Edits to an antibody Fv against a Rhodobacterales DUF465 domain-containing protein

Target sequence: MWRTLPMAEMMHEIADDFPEFADKLTTMREADTGFAEKLAEYDLLNKKVIEAETREKPTHHFREEALKKKRALLKDEIYTVLSA

Starting Fv: VH: QVQLVQSGAEVKKPGSSVKVSCKASGYLSSLDTISWVRQAPGQGLEWMGRIVPLVGTANYAQKFQGRVTITADKSTSTAYMELSSLRSEDTAVYYCARALFEYSSDAALDYWGQGTTVTVSS VL: QSVLTQPPSASGTPGQRVTISCSGSSSNFGDADFNWYQQLPGTAPKLLIYDNDERPRGVPDRFSGSKSGTSASLAISGLQSEDEADYYCAADDDNVDEVVFGGGIKLTVL

Computed backbone of the complex, before any changes:
């Protein structure tokens, strides 16, 4: 099943992580430059993690683990801003 | 413009320890990695280890495992490298350097500190 | 334990094209991306090429990089006297999670 799906359908959208804040995400991305930059960093970081996990762009263990931890921490920062 | 500013030169006796600081000024993403690289007089570049300041994890070149400790203080944007049990062979210039997380490799170090000369003599 | 091998020296005359090589074992560097540094005397290294063939902002396009297998090349076209420096390649070792520098190559501009 998963091998027949387009890569885009396996990609993780940031809105899927924060469904209760979908409207606020849209509003703040356009209104708050600092928040928009944080979302862009999260999107790029998530792409790097997915590329490593799917072996599309292999990387060594230390870097892959560091990328995953960075993603988790940045997600928490974004949640803190959204829930304020 | 990112700048990495290192602590000043040190003269040490064999068997002692040295701790070199590396303070980032300007924009530095917490997602970036800081490496430490040394260069003995007339010699090449030698990677010692790295730290991811955001998460606090470090790893070290096998040659230095057990003698090197790399730490970071996010509140001051400063990384530290401590090398213990110093020998005359540890006489070198010690650099800190940044790898952007956007690069495919931590071997892509785009900003370097000015270097810290450590001299180990009896 | 892994090694990136560079010739110890190279030379050229102004206006020439010079190619500097770097190679490693396939077991340690088979999937590696190669990076290149210039070091002028008494200064910190400067990144010239990252991810095999990318140039940082401010690096002239007469510097170019390429990779073939576990071998990498830095080409310098239109050689200038200020290009006289030490040049290092660097890559991740896939087996031990380490960054490895080549031994360096001294480029002399005659």
């Amino acid at each position: 099943m998963w091998r027949t799906l387009p890569m885009a359908e396996m990609m993780h959208e940031i809105a899927d992580d924060f469904p209760e804040f979908a409207d606020k995400l849209t509003t703040m991305r356009e209104a708050d430059t600092g928040f928009a930059e944080k979302l862009a960093e999260y999107d790029l970081l998530n792409k790097k993690v997915i590329e490593a996990e799917t072996r599309e762009k292999p990387t060594h263990h230390f870097r892959e683990e560091a990328l995953k931890k960075k993603r988790a921490l940045l997600k928490d920062e974004i949640y803190t801003v959204l829930s304020a | 413009q990112v700048q990495l500013v290192q602590s000043g030169a040190e003269v040490k006796k064999p068997g002692s320890s040295v701790k070199v600081s590396c303070k980032a000024s300007g924009y530095l993403s917490s997602l970036d990695t800081i490496s430490w690289v040394r260069q003995a007089p007339g010699q090449g570049l030698e990677w010692m280890g790295r730290i991811v300041p955001l998460v606090g994890t470090a790893n070290y070149a096998q040659k230095f495992q057990g003698r090197v400790t790399i730490t970071a203080d996010k509140s001051t944007s400063t990384a530290y490298m401590e090398l213990s049990s110093l020998r005359s062979e540890d006489t070198a210039v010690y650099y800190c350097a940044r790898a952007l997380f956007e690069y495919s490799s931590d071997a892509a170090l785009d900003y370097w500190g000015q270097g810290t000369t450590v001299t180990v003599s009896s | 334990q892994s090694v990136l091998t560079q010739p110890p020296s190279a030379s050229g005359t102004p206006g020439q094209r010079v190619t500097i090589s770097c190679s490693g074992s396939s077991s340690n560097f088979g999937d590696a991306d190669f990076n290149w540094y210039q070091q002028l005397p008494g200064t910190a290294p400067k990144l010239l090429i990252y991810d095999n063939d990318e140039r940082p902002r401010g690096v002239p396009d007469r510097f170019s990089g390429s990779k073939s297998g576990t071998s990498a090349s830095l080409a310098i076209s239109g050689l200038q006297s200020e290009d006289e420096a030490d040049y290092y390649c660097a890559a991740d070792d896939d087996n031990v999670d380490e960054v490895v520098f080549g031994g360096g190559i001294k480029l002399t501009v005659l």

The site on this DUF465 protein was mostly helical, mixing hydrophobic residues (L44, L45, F62, A66, L67, L73) with charged ones (E41, K48, R63, E65, K69, K70). Initially, CDR-H1 lay against E41, L45 and K70, CDR-H2 against the stretch from F62 to L73, CDR-H3 against L44, L45, K48 and R63, and CDR-L3 against H60 and F62.

Binder residues are marked heavy or light and numbered sequentially along each chain; unmarked residues are the target's. All structures and binding effects described here were predicted, not measured.

Round 1. Heavy V55->E, heavy F101->Y, heavy D106->L and light D97->Y together ranked far worse than the starting design. The variant could not be placed reliably, so its contacts were unknown. Leucine could not keep the salt bridge between heavy D106 and R63, one plausible cost among several. The edits were dropped.

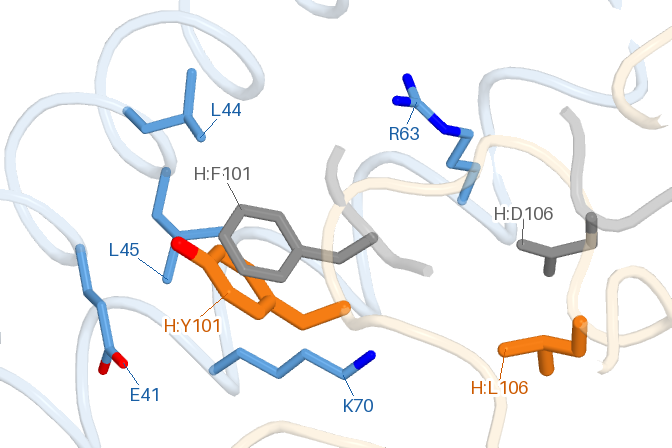
Heavy F101->Y and heavy D106->L near L44, L45 and R63, with old side chains gray, new ones orange and target residues blue. These views use one predicted model apiece and draw its polar contacts as dashes; only those that persist from model to model count as bonds in the text.

Round 2. Heavy L31->I, heavy F101->L and light D92->A were predicted to be neutral. In a shifted pose, heavy I31 lost the leucine's contacts with E41, L45 and K70, and light A92 left H60. Heavy L101 kept the backbone hydrogen bond to R63 but traded L44 and L45 for A66 and K70. Heavy E102 gained a salt bridge to K70 while approaching the like-charged E41. Gains and losses may have cancelled, and the starting design stayed.

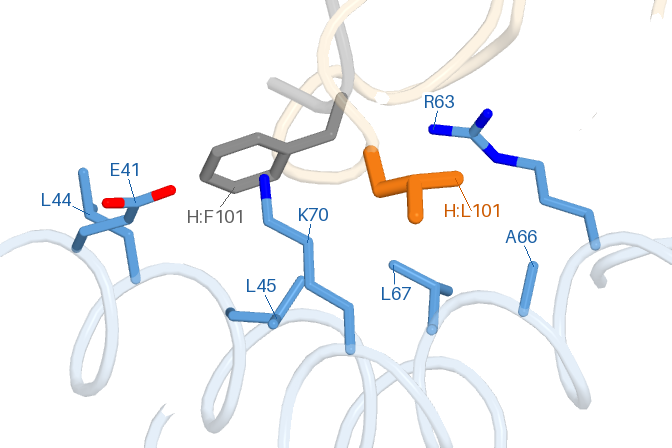
Heavy F101->L among L44, L45, R63, A66 and K70.

Round 3. Heavy N59->H, heavy E102->Q, light D33->I and light D97->Y were computed to be unfavorable and were not kept. Heavy N59 and light D97 had both rested against F62, and the latter had also hydrogen-bonded to H60. Bulkier rings may have fitted poorly there, but no dependable pose was available to show it.

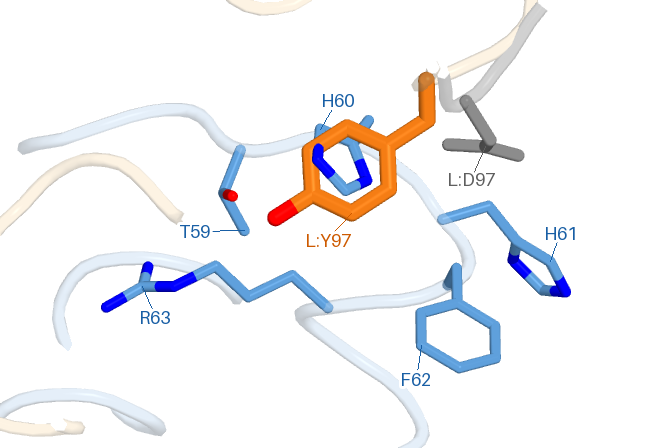
Light D97->Y beside H60, H61 and F62, overlaid on the earlier pose.

Round 4. Heavy L31->I, heavy L54->F and light D97->T ranked worse, leaving the starting design in place. The two leucines had flanked K70, and the aspartate had hydrogen-bonded to H60 and the F62 backbone. The new arrangement was too uncertain to reveal which change mattered.

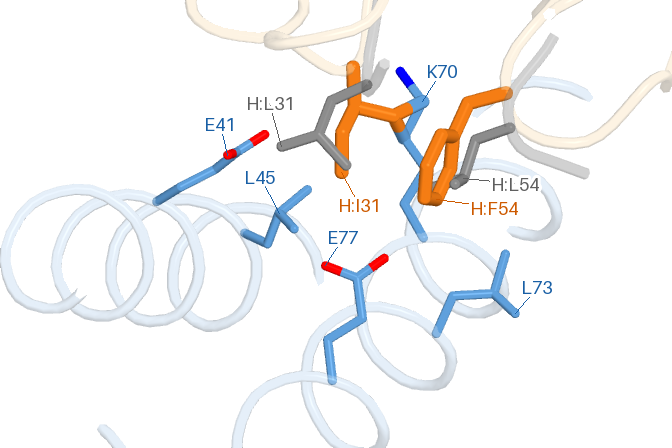
Heavy L31->I and heavy L54->F near E41, L45, K70 and L73.

Round 5. Heavy R50->V, heavy T57->R and light D97->T were predicted to destabilize the complex greatly and were discarded. All three original residues had contacted F62. Reshaping so much of that ring's surroundings may have spoiled its fit, although the variant gave no trustworthy pose.

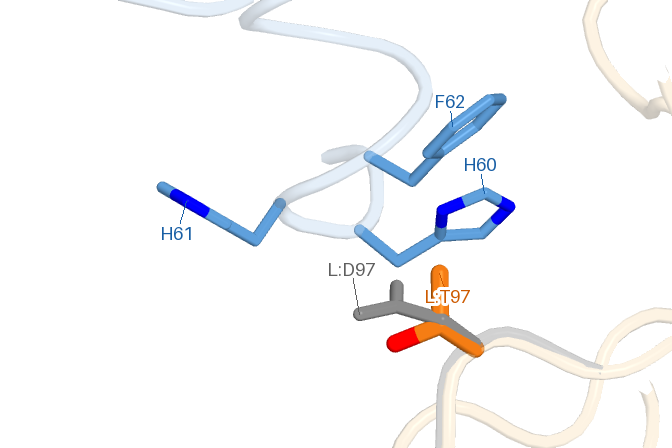
Light D97->T with H60, H61 and F62, superimposed on the earlier pose.

Round 6. Heavy F101->E alone was predicted to be beneficial. The phenylalanine had lain against L44 and L45; the glutamate instead formed a salt bridge with K48 and kept the backbone hydrogen bond to R63. Elsewhere, light D94 gained contact with H60 and light D97 loosened from F62. Pairing with the lysine apparently outweighed the lost hydrophobic contact. This became the best design so far.

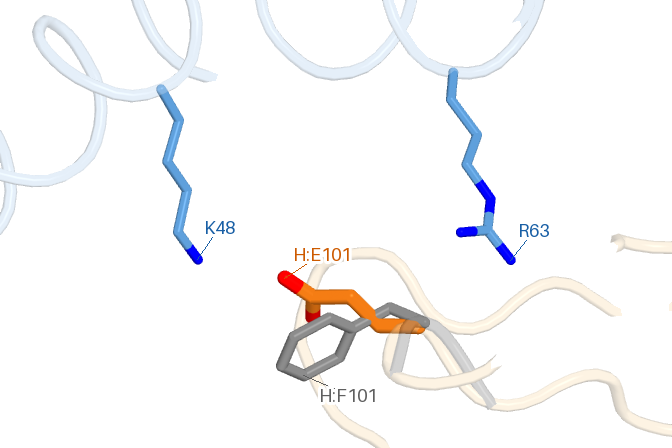
Heavy F101->E with K48 and R63, the old binder overlaid on the new pose.

Round 7. Heavy S30->V, heavy Y103->D and heavy D106->S ranked far worse than the best design so far and were dropped. Heavy Y103 had held R63 through a backbone hydrogen bond, and heavy D106 through a salt bridge. Moving the acid along the loop may have broken this arrangement, but the new contacts could not be assigned.

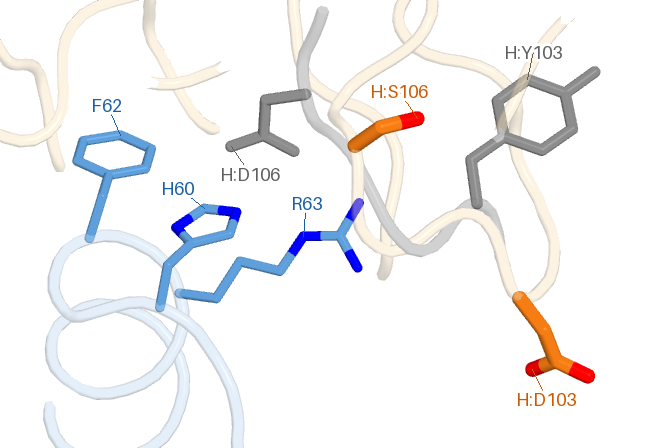
Heavy D106->S and heavy Y103->D near H60, F62 and R63, placed on the earlier pose.

Round 8. Heavy T33->A alone was computed to be strongly unfavorable and was not kept. The threonine had only grazed F62, and the alanine grazed F62 and R63. However, heavy E101 and heavy Y103 both lost their backbone hydrogen bonds to R63, which bonded to heavy L31 instead. The threonine therefore probably acted indirectly, its larger side chain helping to keep R63 aligned with CDR-H3.

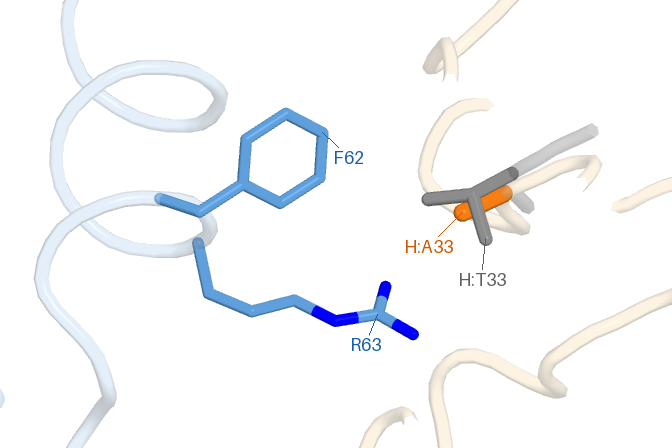
Heavy T33->A beside F62 and R63.

Round 9. Heavy V55->I, heavy T57->S, light D94->N and light D97->P were predicted to be deleterious. As the pose moved, heavy I55 added A66 and L73 to the valine's contacts with K69 and K70, and light P97 settled against F62. But heavy S57 lost the threonine's hold on F62 and A66, heavy R50 left F62, and light N94 only brushed H60. Poorer CDR-H2 packing around F62 may have outweighed the gains. None of the edits was retained.

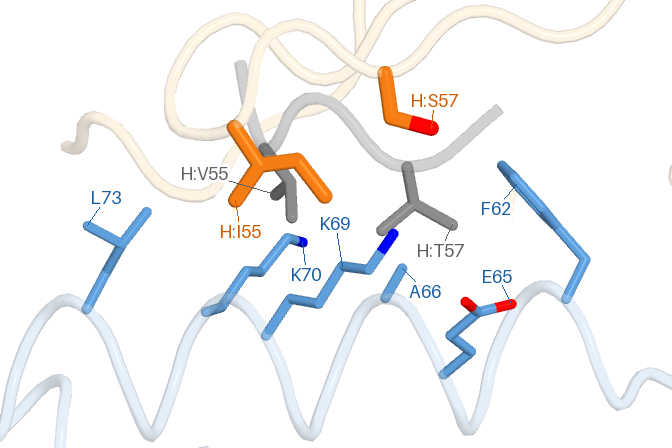
Heavy V55->I and heavy T57->S along F62, A66, K69, K70 and L73.

Round 10. Heavy L31->I, light D53->N and light E98->T ranked better, and all three were carried forward. Heavy I31 kept the leucine's contacts with A66 and L67 and added R63 and K70, while light D94 loosened from H60. Neither edited light position held the target before or after. A closer fit of the branched isoleucine was a plausible cause, but that edit was not isolated and had appeared in neutral and unfavorable combinations in rounds 2 and 4.

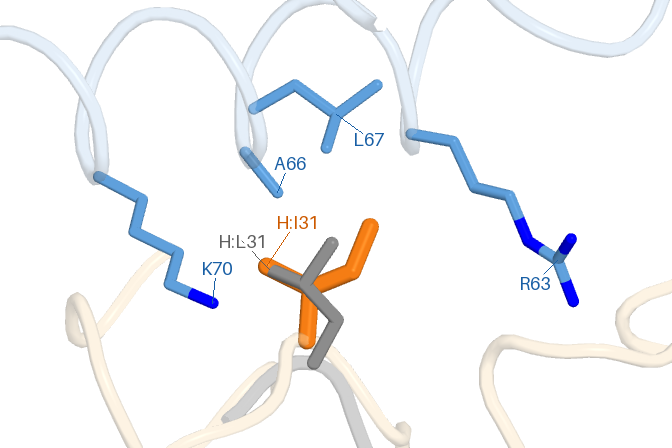
Heavy L31->I among R63, A66, L67 and K70.

Round 11. Heavy S30->N, heavy S104->L, light D33->E and light D94->T were predicted to destabilize the complex and were set aside. These positions made at most glancing contacts in either design, which explained little. Heavy L100 did lose a backbone hydrogen bond to R63, suggesting an indirect cost.

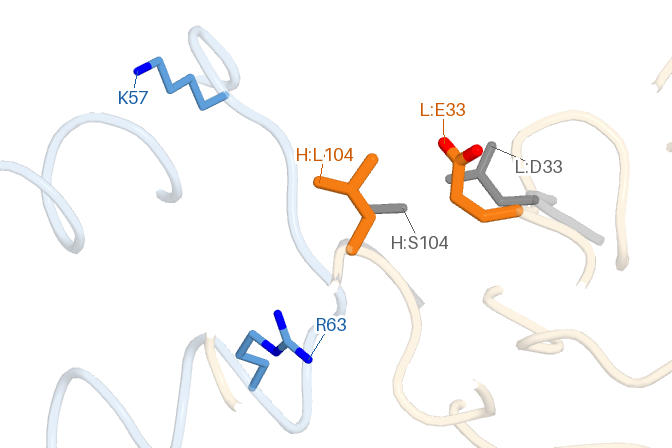
Heavy S104->L and light D33->E near K57 and R63.

Round 12. Heavy E101->F alone ranked far worse, so the glutamate stayed. The ring contacted E41, L44, L45 and L67 and the backbone bond to R63 survived, but the K48 salt bridge disappeared and the pose shifted. Together with round 6, this suggested that engaging K48 mattered more than hydrophobic contact alone.

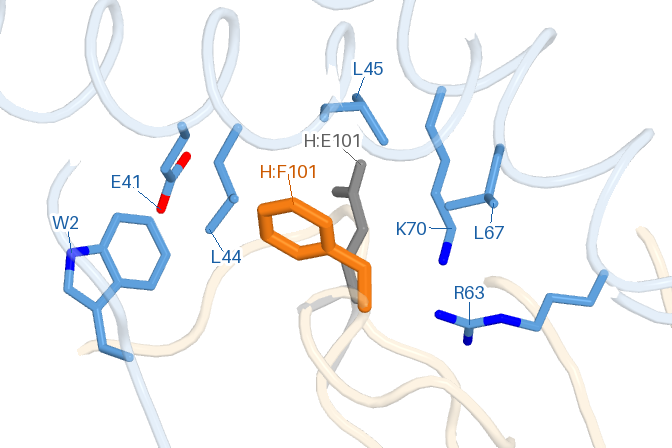
Heavy E101->F among E41, L44, L45, R63 and L67, the old binder overlaid on the new pose.

Round 13. Heavy R50->F, heavy N59->I, heavy Y103->D and heavy S104->E were predicted to be strongly deleterious and were discarded. They replaced two partners of F62 and added two acids to the already acidic loop that held R63. Either change could have been disruptive; without a reliable pose, the cause remained open.

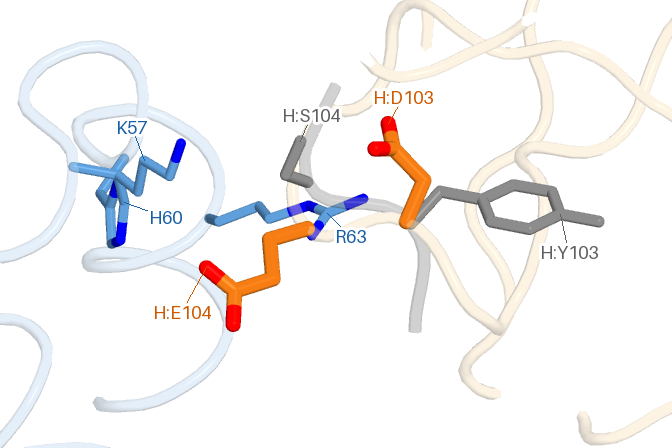
Heavy S104->E and heavy Y103->D near K57, H60 and R63, set on the earlier pose.

Round 14. With heavy V52->A, heavy S105->N, light D33->T and light D97->T, the design ranked far worse and was not pursued. Heavy V52 had covered F62 and A66, light D97 had touched H61 and F62, and the other two had made little or no contact. Alanine may have left a gap beside F62, though the model was too uncertain to confirm one.

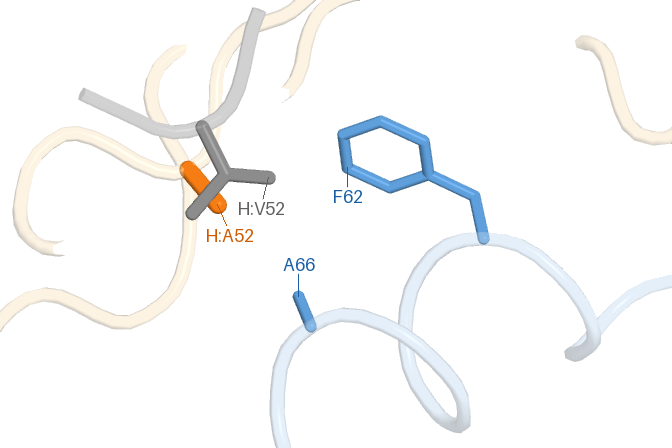
Heavy V52->A beside F62 and A66.

Round 15. Light D92->A alone was computed to be unfavorable, and the aspartate was retained. Neither side chain made a persistent contact with the target. The pose shifted, but the contacts did not explain the result.

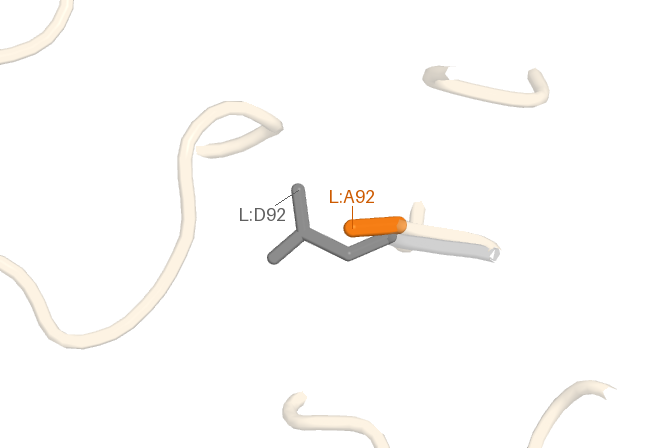
Light D92->A, the old binder overlaid on the new pose, with no target residue near enough to draw.

Round 16. Heavy S30->D, heavy V52->I, heavy E101->W and heavy Y103->Q were predicted to stabilize the complex and were kept. Heavy D30 turned a marginal contact with K70 into a salt bridge, and heavy I52 added R63 to the valine's F62 and A66. Heavy W101 gave up the salt bridge but, unlike phenylalanine, still lay against K48 while covering E41, L44 and L45. It and heavy Q103 both preserved their backbone bonds to R63. In the shifted pose, heavy L54 gained K69 and L73, while heavy I31 left L67. The new charge pair and broader packing may have repaid the losses, but no single edit could be credited.

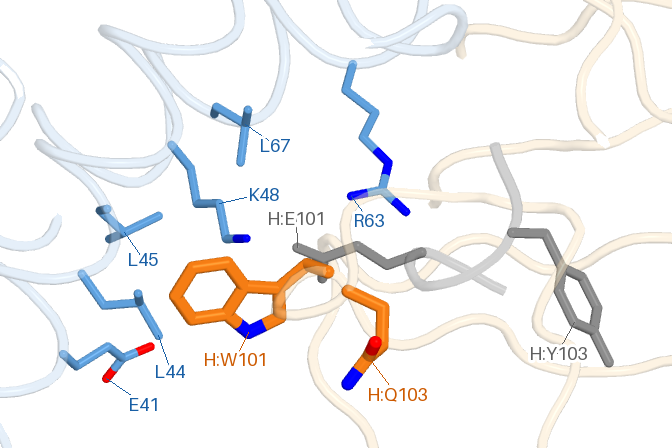
Heavy E101->W and heavy Y103->Q among E41, L44, L45, K48 and R63.

The round 16 design was the best overall and ranked far better than the start, with a moderately confident predicted interface. It carried heavy S30->D, heavy L31->I, heavy V52->I, heavy F101->W, heavy Y103->Q, light D53->N and light E98->T.

Final Fv: VH: QVQLVQSGAEVKKPGSSVKVSCKASGYLSDIDTISWVRQAPGQGLEWMGRIIPLVGTANYAQKFQGRVTITADKSTSTAYMELSSLRSEDTAVYYCARALWEQSSDAALDYWGQGTTVTVSS VL: QSVLTQPPSASGTPGQRVTISCSGSSSNFGDADFNWYQQLPGTAPKLLIYDNNERPRGVPDRFSGSKSGTSASLAISGLQSEDEADYYCAADDDNVDTVVFGGGIKLTVL

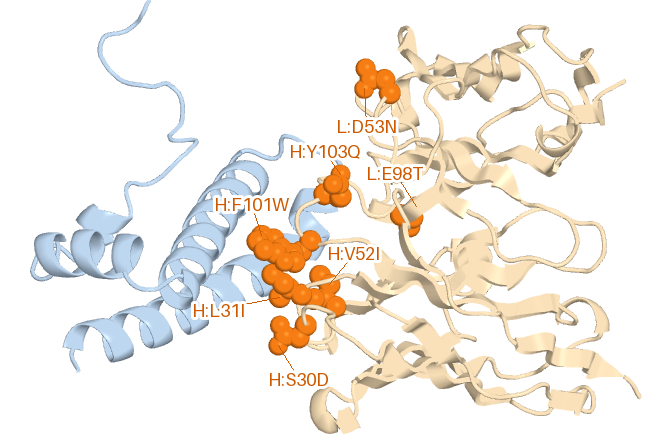
The final complex, with the target pale blue, the binder pale orange and side chains that differ from the start as orange spheres.

The predictions favored a binder that held R63 and enclosed F62. R63 took backbone hydrogen bonds from heavy positions 101 and 103 and a salt bridge from heavy D106, apparently supported by heavy T33. F62 was surrounded by heavy R50, heavy I52, heavy T57 and heavy N59, with light D97 bonded to its backbone. Aliphatic side chains at heavy positions 31, 52, 54 and 55 suited the helical face from A66 to L73. At heavy position 101, the favored designs reached K48, through either glutamate's charge or tryptophan's broad ring. In the final model, acids at heavy position 30 and light position 33 paired with K70 and K57, respectively.

Single edits argued against alanine at heavy position 33 or light position 92, and against phenylalanine at heavy position 101. Designs that replaced heavy R50, heavy T57, heavy N59, heavy D106 or light D97, or put aspartate at heavy position 103, always ranked worse, so the predictions also favored avoiding those changes, although each was tried only in combination.